# Nanobody design against a PAS fold-4 domain-containing protein

Our target was a PAS fold-4 domain-containing protein from Alphaproteobacteria.

Target sequence: MRHPKLKALYGLWLRLCAGGSFPALDGMSPADLRPWLDNMAILGLDETGGYVYRYYSPAYASAFGGDLTGCTLARIAADRAAVLAAEYDAVRADRLPVSRVYTAMFDGEQQTWERLVLPFFDLDGEVSKLLVAAYRVDA

Starting nanobody, numbered sequentially along the chain: QVQLQESGGGLVQAGGSLRLSCAASGSISPRAIVGWYRQAPGKQREFVAISHLDESVYAGSVKGRFTISRDNAKNTVYLQMNSLEPEDTAVYYCNVMQGRGNYWGQGTQVTVSA

In silico complex, binder last:
């Protein structure tokens, strides 16, 4: 993991594992997440087990064509939505953070980004939310 | 299903070093969250170091002095403790979190004399 903001966020997640417990998002204050609020989204699950954005940062809304808060992955192009859903499914099954460096074309420019996906757990020990943070690393 | 056994504790003078080992009876996934915790008499168990993949987090009081590591081939987690202080005196516990499992060792005593 390369980006300093993502290293710090990952470190926060690991520290929440202190005491040998899997992290819950409900135990965090908004101030704990303030350094990352402009570069993150939070996904929850709907009644069918599908992913729903519970928080979508203003910078993502500006960069990716609108605020997806309250929306499912259906608002995203089908091939991209399938890739994201598969990654989120893998994080839920593994119950562990993943990060990925990827290079793609955005607005005619080749850009390299780093994405971190963090699982958070409910009282029954199931992954109930995913925190997704992404930062550009080739600037 | 994973049983953990710590070793390498003992009595050491202030400024000295120790290396704690944590051997597992079952396989530790390379993706497992591994950690070291400590408990001094009359205190709550406190976080010392946690590691996942290539990322590690340390308690402020041990950062720069302690290093967590693992040897996946030997199924063992380590804590290298340098520049030991009397305040580091505690029972040290190994922790492994993988899948739904949360496994703890029985502890090893570290005593740092002035």
């Amino acid at each position: 993991m390369r980006h300093p903001k993502l290293k710090a966020l990952y470190g926060l997640w690991l520290r929440l594992c202190a005491g040998g417990s899997f992290p819950a998002l409900d135990g965090m204050s908004p101030a704990d997440l303030r350094p990352w609020l402009d570069n993150m989204a939070i996904l929850g699950l709907d009644e069918t087990g599908g992913y729903v954005y519970r928080y979508y940062s203003p910078a993502y809304a500006s960069a990716f064509g609108g605020d997806l808060t309250g929306c499912t992955l259906a608002r995203i192009a089908a091939d991209r939505a399938a890739v994201l859903a598969a990654e989120y499914d893998a994080v839920r099954a593994d119950r562990l953070p993943v990060s990925r460096v990827y290079t793609a074309m955005f607005d005619g420019e080749q850009q390299t980004w780093e994405r971190l996906v963090l699982p958070f757990f409910d009282l029954d020990g199931e992954v109930s939310k995913l925190l997704v943070a992404a930062y550009r690393v080739d600037a | 299903q994973v049983q953990l056994q710590e070793s390498g504790g003992g009595l050491v003078q202030a400024g000295g070093s120790l290396r704690l080992s944590c051997a597992a009876s079952g396989s530790i996934s390379p993706r497992a969250i591994v950690g070291w915790y400590r408990q001094a008499p009359g205190k709550q168990r406190e976080f010392v170091a946690i590691s996942h993949l290539d990322e590690s987090v340390y308690a402020g009081s041990v950062k720069g002095r302690f290093t967590i590591s693992r040897d996946n081939a030997k199924n063992t987690v380590y804590l290298q403790m340098n520049s030991l202080e009397p305040e580091d005196t505690a029972v040290y516990y190994c922790n492994v979190m993988q899948g739904r499992g949360n496994y703890w060792g029985q502890g090893t005593q570290v005593t740092v004399s002035a």

All the structures you will meet here are computed, and every effect on binding comes from a calculation on the interface, not from an experiment.

## 1. Gly99 to Glu

We began in the binder's CDR3 with Gly99 to Glu. The glycine's backbone made a hydrogen bond to target Arg95. This mutation was predicted to diminish binding, so the starting design remained the current lead. Glutamate kept the backbone bond but added no contact, so it may have brought bulk and charge with nothing to repay them.

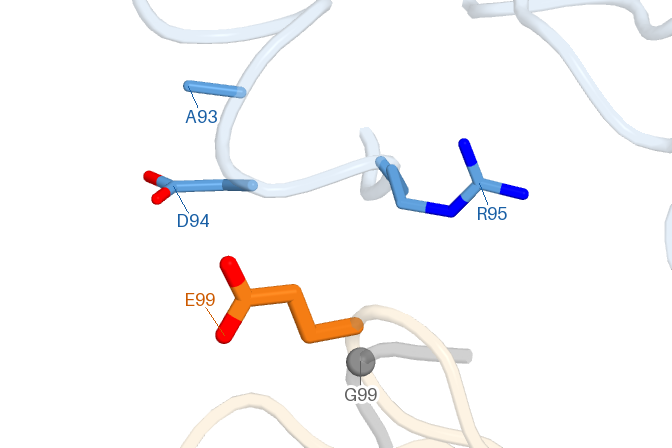
Gly99 to Glu near target Ala93, Asp94 and Arg95, with the old residue in gray, the new one in orange and the target's residues in blue. Each close-up shows one of several predicted models, with close polar atoms joined by dashes; a bond that most other predictions lack is treated as absent in the text.

## 2. Arg100 to Asn

Next door, we tried Arg100 to Asn. This CDR3 arginine formed a salt bridge with target Glu126 and rested against target Arg95, despite their like charges. Predicted binding was about the same, and the current lead stood. Asparagine had no lasting contact with the target, while binder Arg31 gained a hydrogen bond to the backbone of target Pro97. Perhaps that bond, with relief from repulsion, offset the lost bridge.

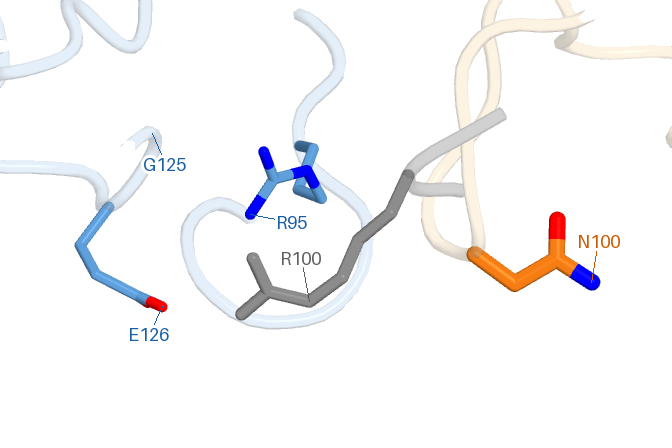
Arg100 to Asn, with target Arg95, Gly125 and Glu126.

## 3. Asn102 to Tyr

Farther along CDR3, Asn102 lay against target Gly20 and hydrogen-bonded to its backbone. What would Asn102 to Tyr do? It was expected neither to help nor to hurt, and we left it behind. Tyrosine reproduced both contacts, so its ring apparently had room but found nothing extra to hold.

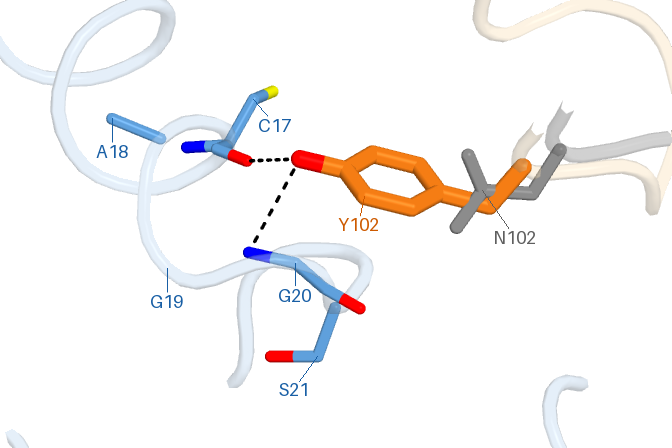
Asn102 to Tyr beside the target stretch from Cys17 to Ser21.

## 4. Gly99 to Ser

We returned to the CDR3 glycine, with its backbone bond to target Arg95, for Gly99 to Ser. By the model, this variant was about as likely to bind as the current lead, which stayed. Serine kept that bond and added others to the backbones of target Ala93 and Asp94. A small side chain seemed to fit, but notice that extra hydrogen bonds brought no clear gain.

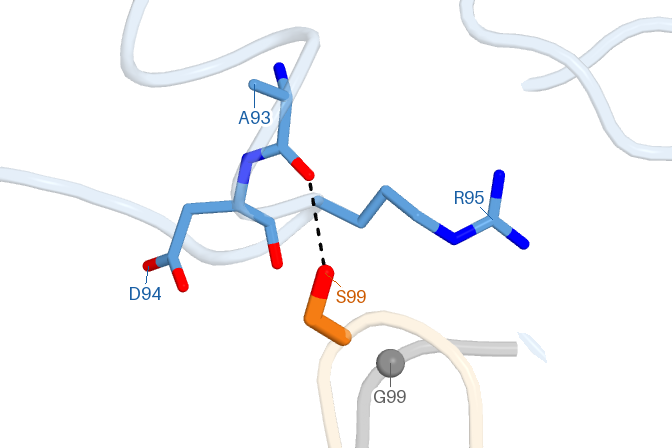
Gly99 to Ser, with target Ala93, Asp94 and Arg95.

## 5. Asp54 to Glu

In the binder's CDR2 came Asp54 to Glu, at a residue with no consistent target contact. Predicted binding hardly moved, and we kept aspartate. Glutamate found no steady partner either, as you might expect when an unengaged side chain grows by one carbon and keeps its charge.

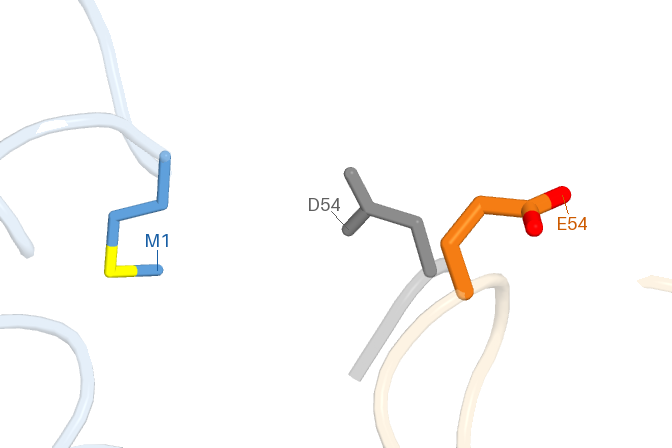
Asp54 to Glu, shown with target Met1.

## 6. Asn102 to His

Asn102 to His revisited the CDR3 residue that touched and hydrogen-bonded to target Gly20. The model saw essentially no change in binding, so asparagine stayed. Histidine preserved both interactions, although binder Met97 lost touch with target Gly20 and Ser21. Three different side chains had now made the same contacts, suggesting a tolerant position.

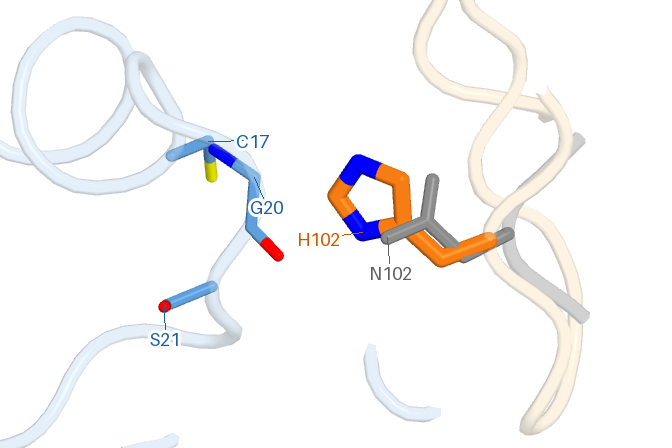
Asn102 to His, with target Cys17, Gly20 and Ser21.

## 7. Arg100 to Gln

With Arg100 to Gln, we again replaced the CDR3 arginine that bridged to target Glu126 and leaned on target Arg95. This mutation was expected to hurt, and we dropped it. Glutamine still touched Arg95 but had no salt bridge. It is tempting to blame that loss, but asparagine had lost the bridge without penalty, and the contacts did not explain the difference.

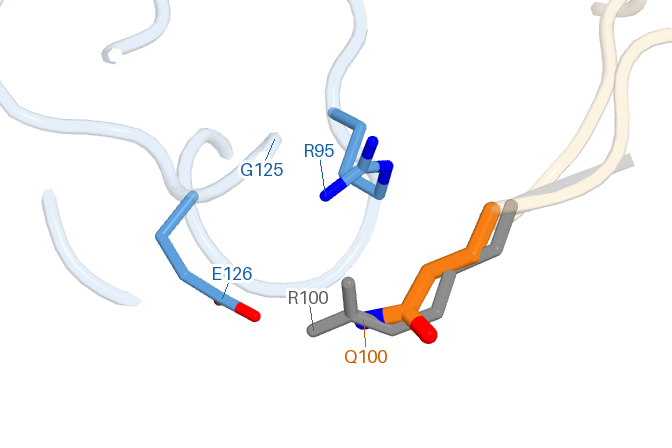
Arg100 to Gln, with target Arg95, Gly125 and Glu126.

## 8. Glu55 to Ile

Back in CDR2, Glu55 sat against Tyr10 on a target helix, and the mutation was Glu55 to Ile. It was predicted to boost binding, and this variant became the current lead. Isoleucine kept Tyr10 and also reached target Leu14, which binder Ile33 now touched too. An aromatic ring and a leucine make a greasy surface, and a branched hydrocarbon probably covered it better than a carboxylate that prefers water.

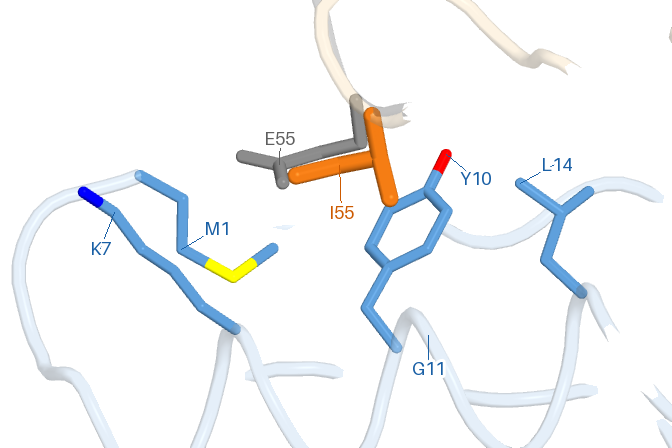
Glu55 to Ile, with target Met1, Lys7, Tyr10, Gly11 and Leu14.

## 9. Val57 to His

With Ile55 in place, we tried Val57 to His. This CDR2 valine nestled against Gly11 and Leu14 of the same target helix. The variant was no more or less likely to bind, by the model, and valine stayed. Histidine gave up both contacts and lay against target Arg15 instead, which looked like an even trade.

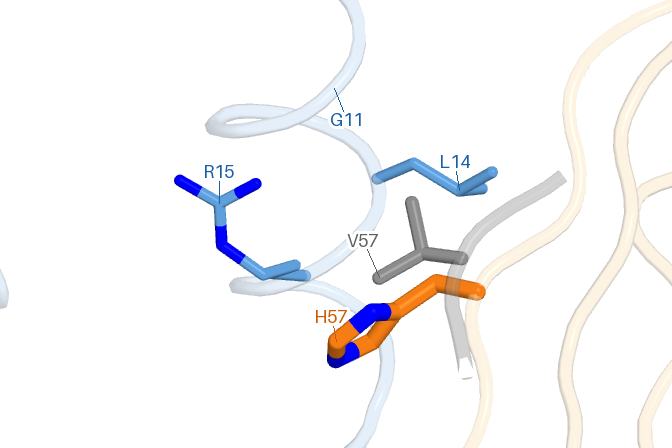
Val57 to His, with target Gly11, Leu14 and Arg15.

## 10. Arg100 to Lys

Then came Arg100 to Lys, at the CDR3 position that touched target Arg95 and paired with target Glu126. Predicted binding held steady, as did the current lead. Lysine retained the salt bridge, the contact with Arg95 and the nearness of like charges. One long, positive side chain could apparently stand in for another.

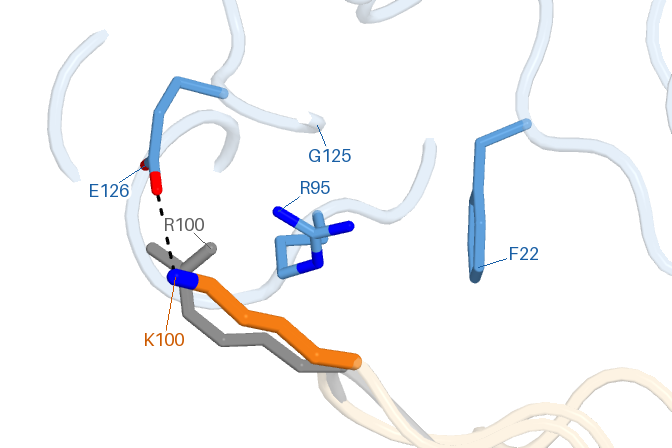
Arg100 to Lys, with target Phe22, Arg95, Gly125 and Glu126.

## 11. Gly99 to Arg

Gly99 to Arg took us back to the CDR3 backbone bond with target Arg95. By the model, this variant was less likely to bind, and we set it aside. Arginine kept the bond, added another to the backbone of target Ala93 and formed a salt bridge with target Asp94. However, binder Arg100 lost its contact with Arg95. Taken with glutamate and serine, this suggested that long, charged side chains suited the position poorly, whichever their sign.

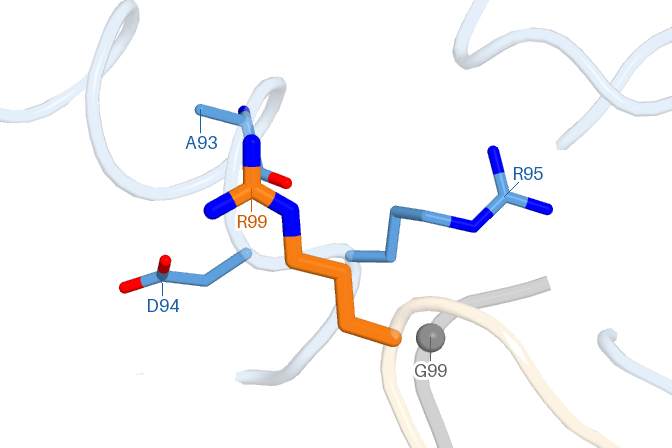
Gly99 to Arg, with target Ala93, Asp94 and Arg95.

## 12. Ile33 to Arg

In the binder's CDR1, Ile33 fitted against target Trp13, Leu14 and Leu96. We changed Ile33 to Arg. The mutation was predicted to diminish binding sharply and went no further. Arginine touched only Leu14, and binder Tyr37 lost its hold on target Ala18 and Gly19. The likely cost was twofold: hydrophobic packing disappeared, and a charge arrived among residues that could not neutralize it.

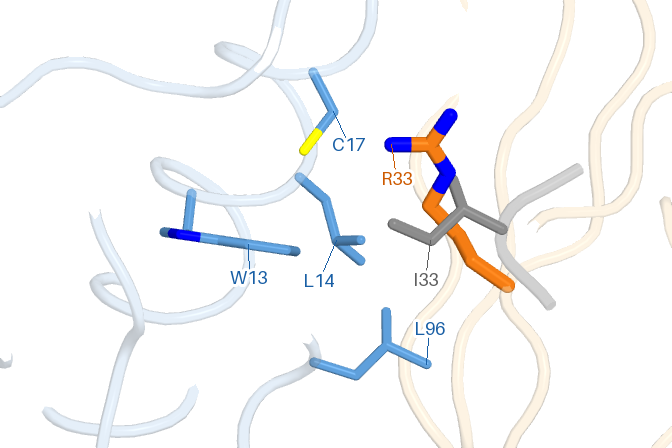
Ile33 to Arg, with target Trp13, Leu14, Cys17 and Leu96.

## 13. Ile50 to Thr

Consider now Ile50 to Thr, in CDR2, where isoleucine pressed against target Leu14 and Cys17. This was expected to hurt badly, so isoleucine stayed. Threonine retained Leu14 but lost Cys17, and a new salt bridge from binder Arg31 to target Asp94 did not make up for it. Threonine is branched like isoleucine, but smaller and polar, so it probably left a nonpolar space underfilled.

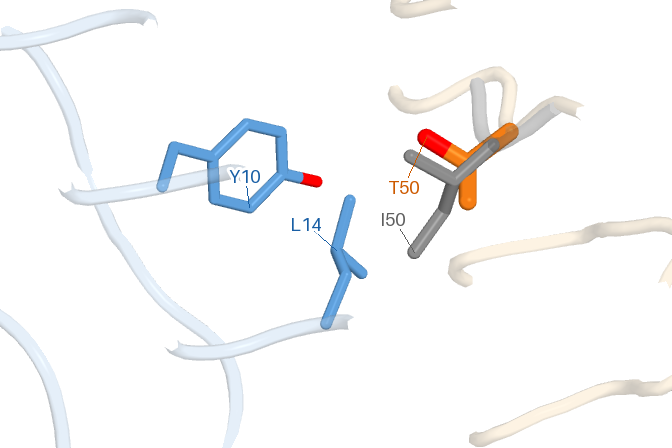
Ile50 to Thr, with target Tyr10 and Leu14 and the old binder superimposed on the new pose.

## 14. Arg100 to Glu

Arg100 to Glu reversed the charge of the CDR3 residue that met target Arg95 and Glu126. The variant was far less likely to bind, by the model, and we discarded it. Glutamate touched Arg95 but formed no salt bridge. Since the neutral replacements had cost less or nothing, repulsion from Glu126 plausibly added to the damage.

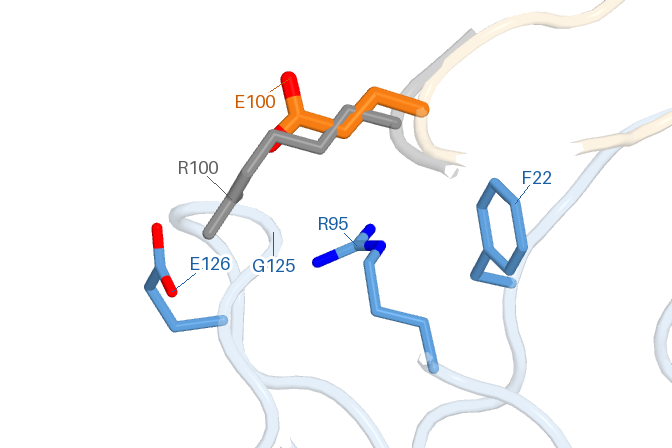
Arg100 to Glu, with target Phe22, Arg95, Gly125 and Glu126.

## 15. Leu53 to Asp

Leu53, in CDR2, only grazed target Tyr10, and here the mutation was Leu53 to Asp. It was expected to help, and it joined Ile55 in the current lead. Aspartate also just brushed Tyr10, so the contacts offered no explanation. One possibility is that a position at the watery edge of the interface suited a polar residue better.

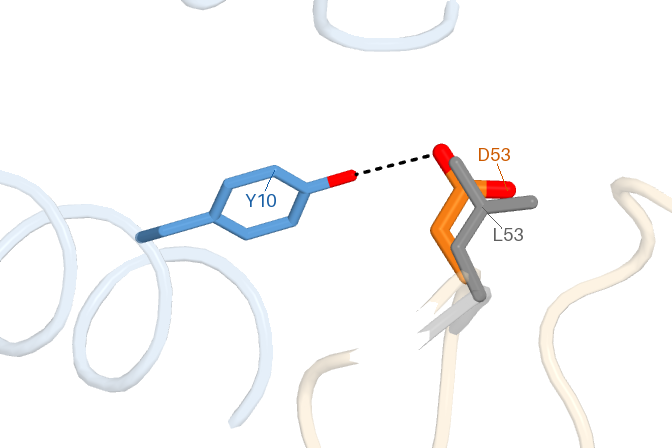
Leu53 to Asp, shown with target Tyr10.

## 16. Met97 to Phe

On that background we made Met97 to Phe. This CDR3 methionine lay against target Cys17, Gly20 and Phe22. The mutation was predicted to diminish binding and was not kept. Phenylalanine held Gly20 and Phe22 but lost Cys17. Binder Gly99 also lost its bond to target Arg95, and binder Asn102 let go of Gly20. The rigid ring may have disturbed a loop that flexible methionine allowed to settle.

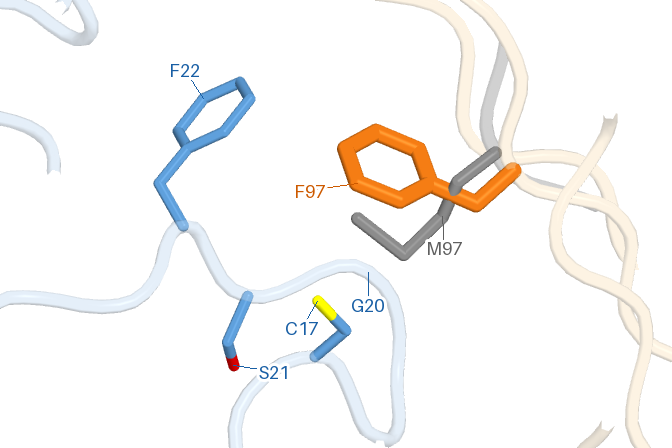
Met97 to Phe, with target Cys17, Gly20, Ser21 and Phe22.

## 17. His52 to Asn

His52, in CDR2, hydrogen-bonded to target Tyr10 and touched Tyr10, Leu14 and Leu96. We tried His52 to Asn. Predicted binding was much the same, so the current lead stood. Asparagine kept its bond and contact with Tyr10 but reached neither leucine. Binder Arg31 gained a salt bridge to target Asp94, which may have compensated.

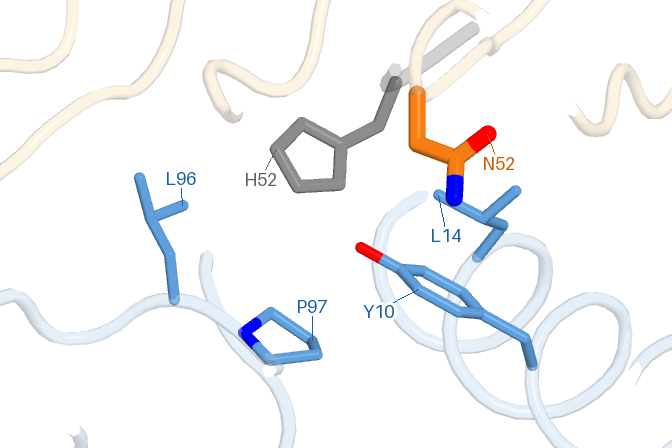
His52 to Asn, with target Tyr10, Leu14, Leu96 and Pro97.

## 18. His52 to Gln

His52 to Gln replaced that same CDR2 histidine, with its bond to target Tyr10 and its contacts with both leucines. By the model, this variant was more likely to bind, and it became the current lead. Glutamine kept the Tyr10 interactions and, being one carbon longer than asparagine, still reached Leu14. It lost Leu96, while binder Gly99 and Asn102 each lost a hydrogen bond. Perhaps the flexible amide fitted better than the ring, but the contacts alone did not account for the gain.

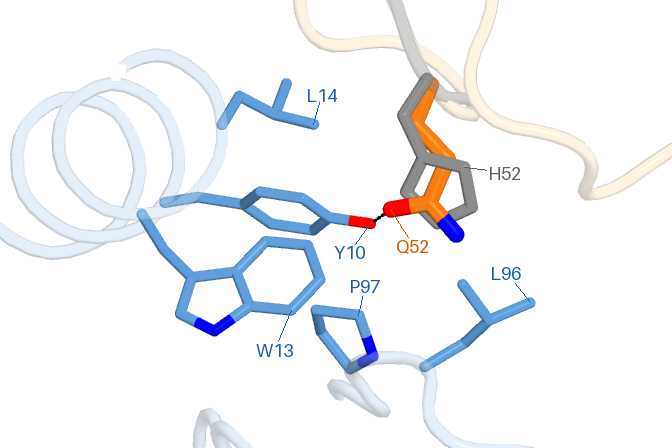
His52 to Gln, with target Tyr10, Trp13, Leu14, Leu96 and Pro97.

## What this target wants

That variant was the best overall, carrying three CDR2 mutations: His52 to Gln, Leu53 to Asp and Glu55 to Ile. It was far more likely to bind than the starting design, by the model, and its interface was predicted with confidence.

Final nanobody: QVQLQESGGGLVQAGGSLRLSCAASGSISPRAIVGWYRQAPGKQREFVAISQDDISVYAGSVKGRFTISRDNAKNTVYLQMNSLEPEDTAVYYCNVMQGRGNYWGQGTQVTVSA

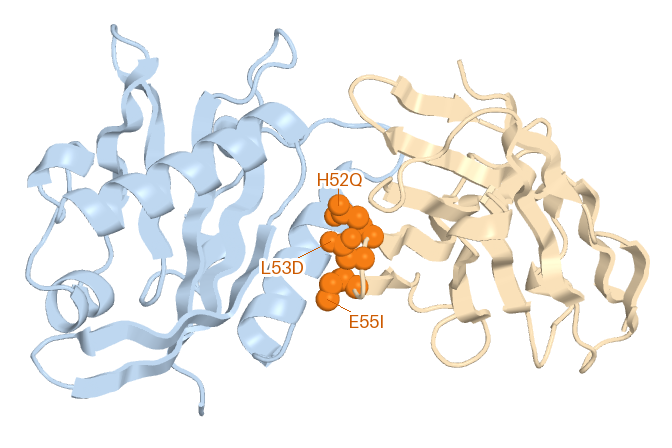
The final complex, with the target in pale blue, the binder in pale orange and the side chains that differ from the start as orange spheres.

So what did the predictions favor? Above all, they favored hydrophobic cover for the target surface formed by Tyr10, Trp13, Leu14, Cys17 and Leu96. Binder Ile33, Ile50 and Ile55 supplied it, all converging on Leu14. Beside them, binder Gln52 and Asp53 suited the polar side of Tyr10, and both hydrogen-bonded to it in the final structure. Framework residues Tyr37, Phe47 and Trp104 touched target Arg15, Ala18 and Gly19, but were never varied.

In the binder's CDR3, the predictions favored flexible methionine over phenylalanine at 97, and a small residue at 99. Arginine or lysine at 100 paired with target Glu126, although asparagine did about as well. Binder positions 54, 57 and 102 tolerated the replacements tried.

The things to avoid, by the model, were arginine at 33, threonine at 50 and glutamate at 100, followed by glutamine at 100, phenylalanine at 97 and long, charged side chains at 99. New hydrogen bonds and salt bridges were no guarantee of better predicted binding, so look first at how well the hydrophobic patch is covered.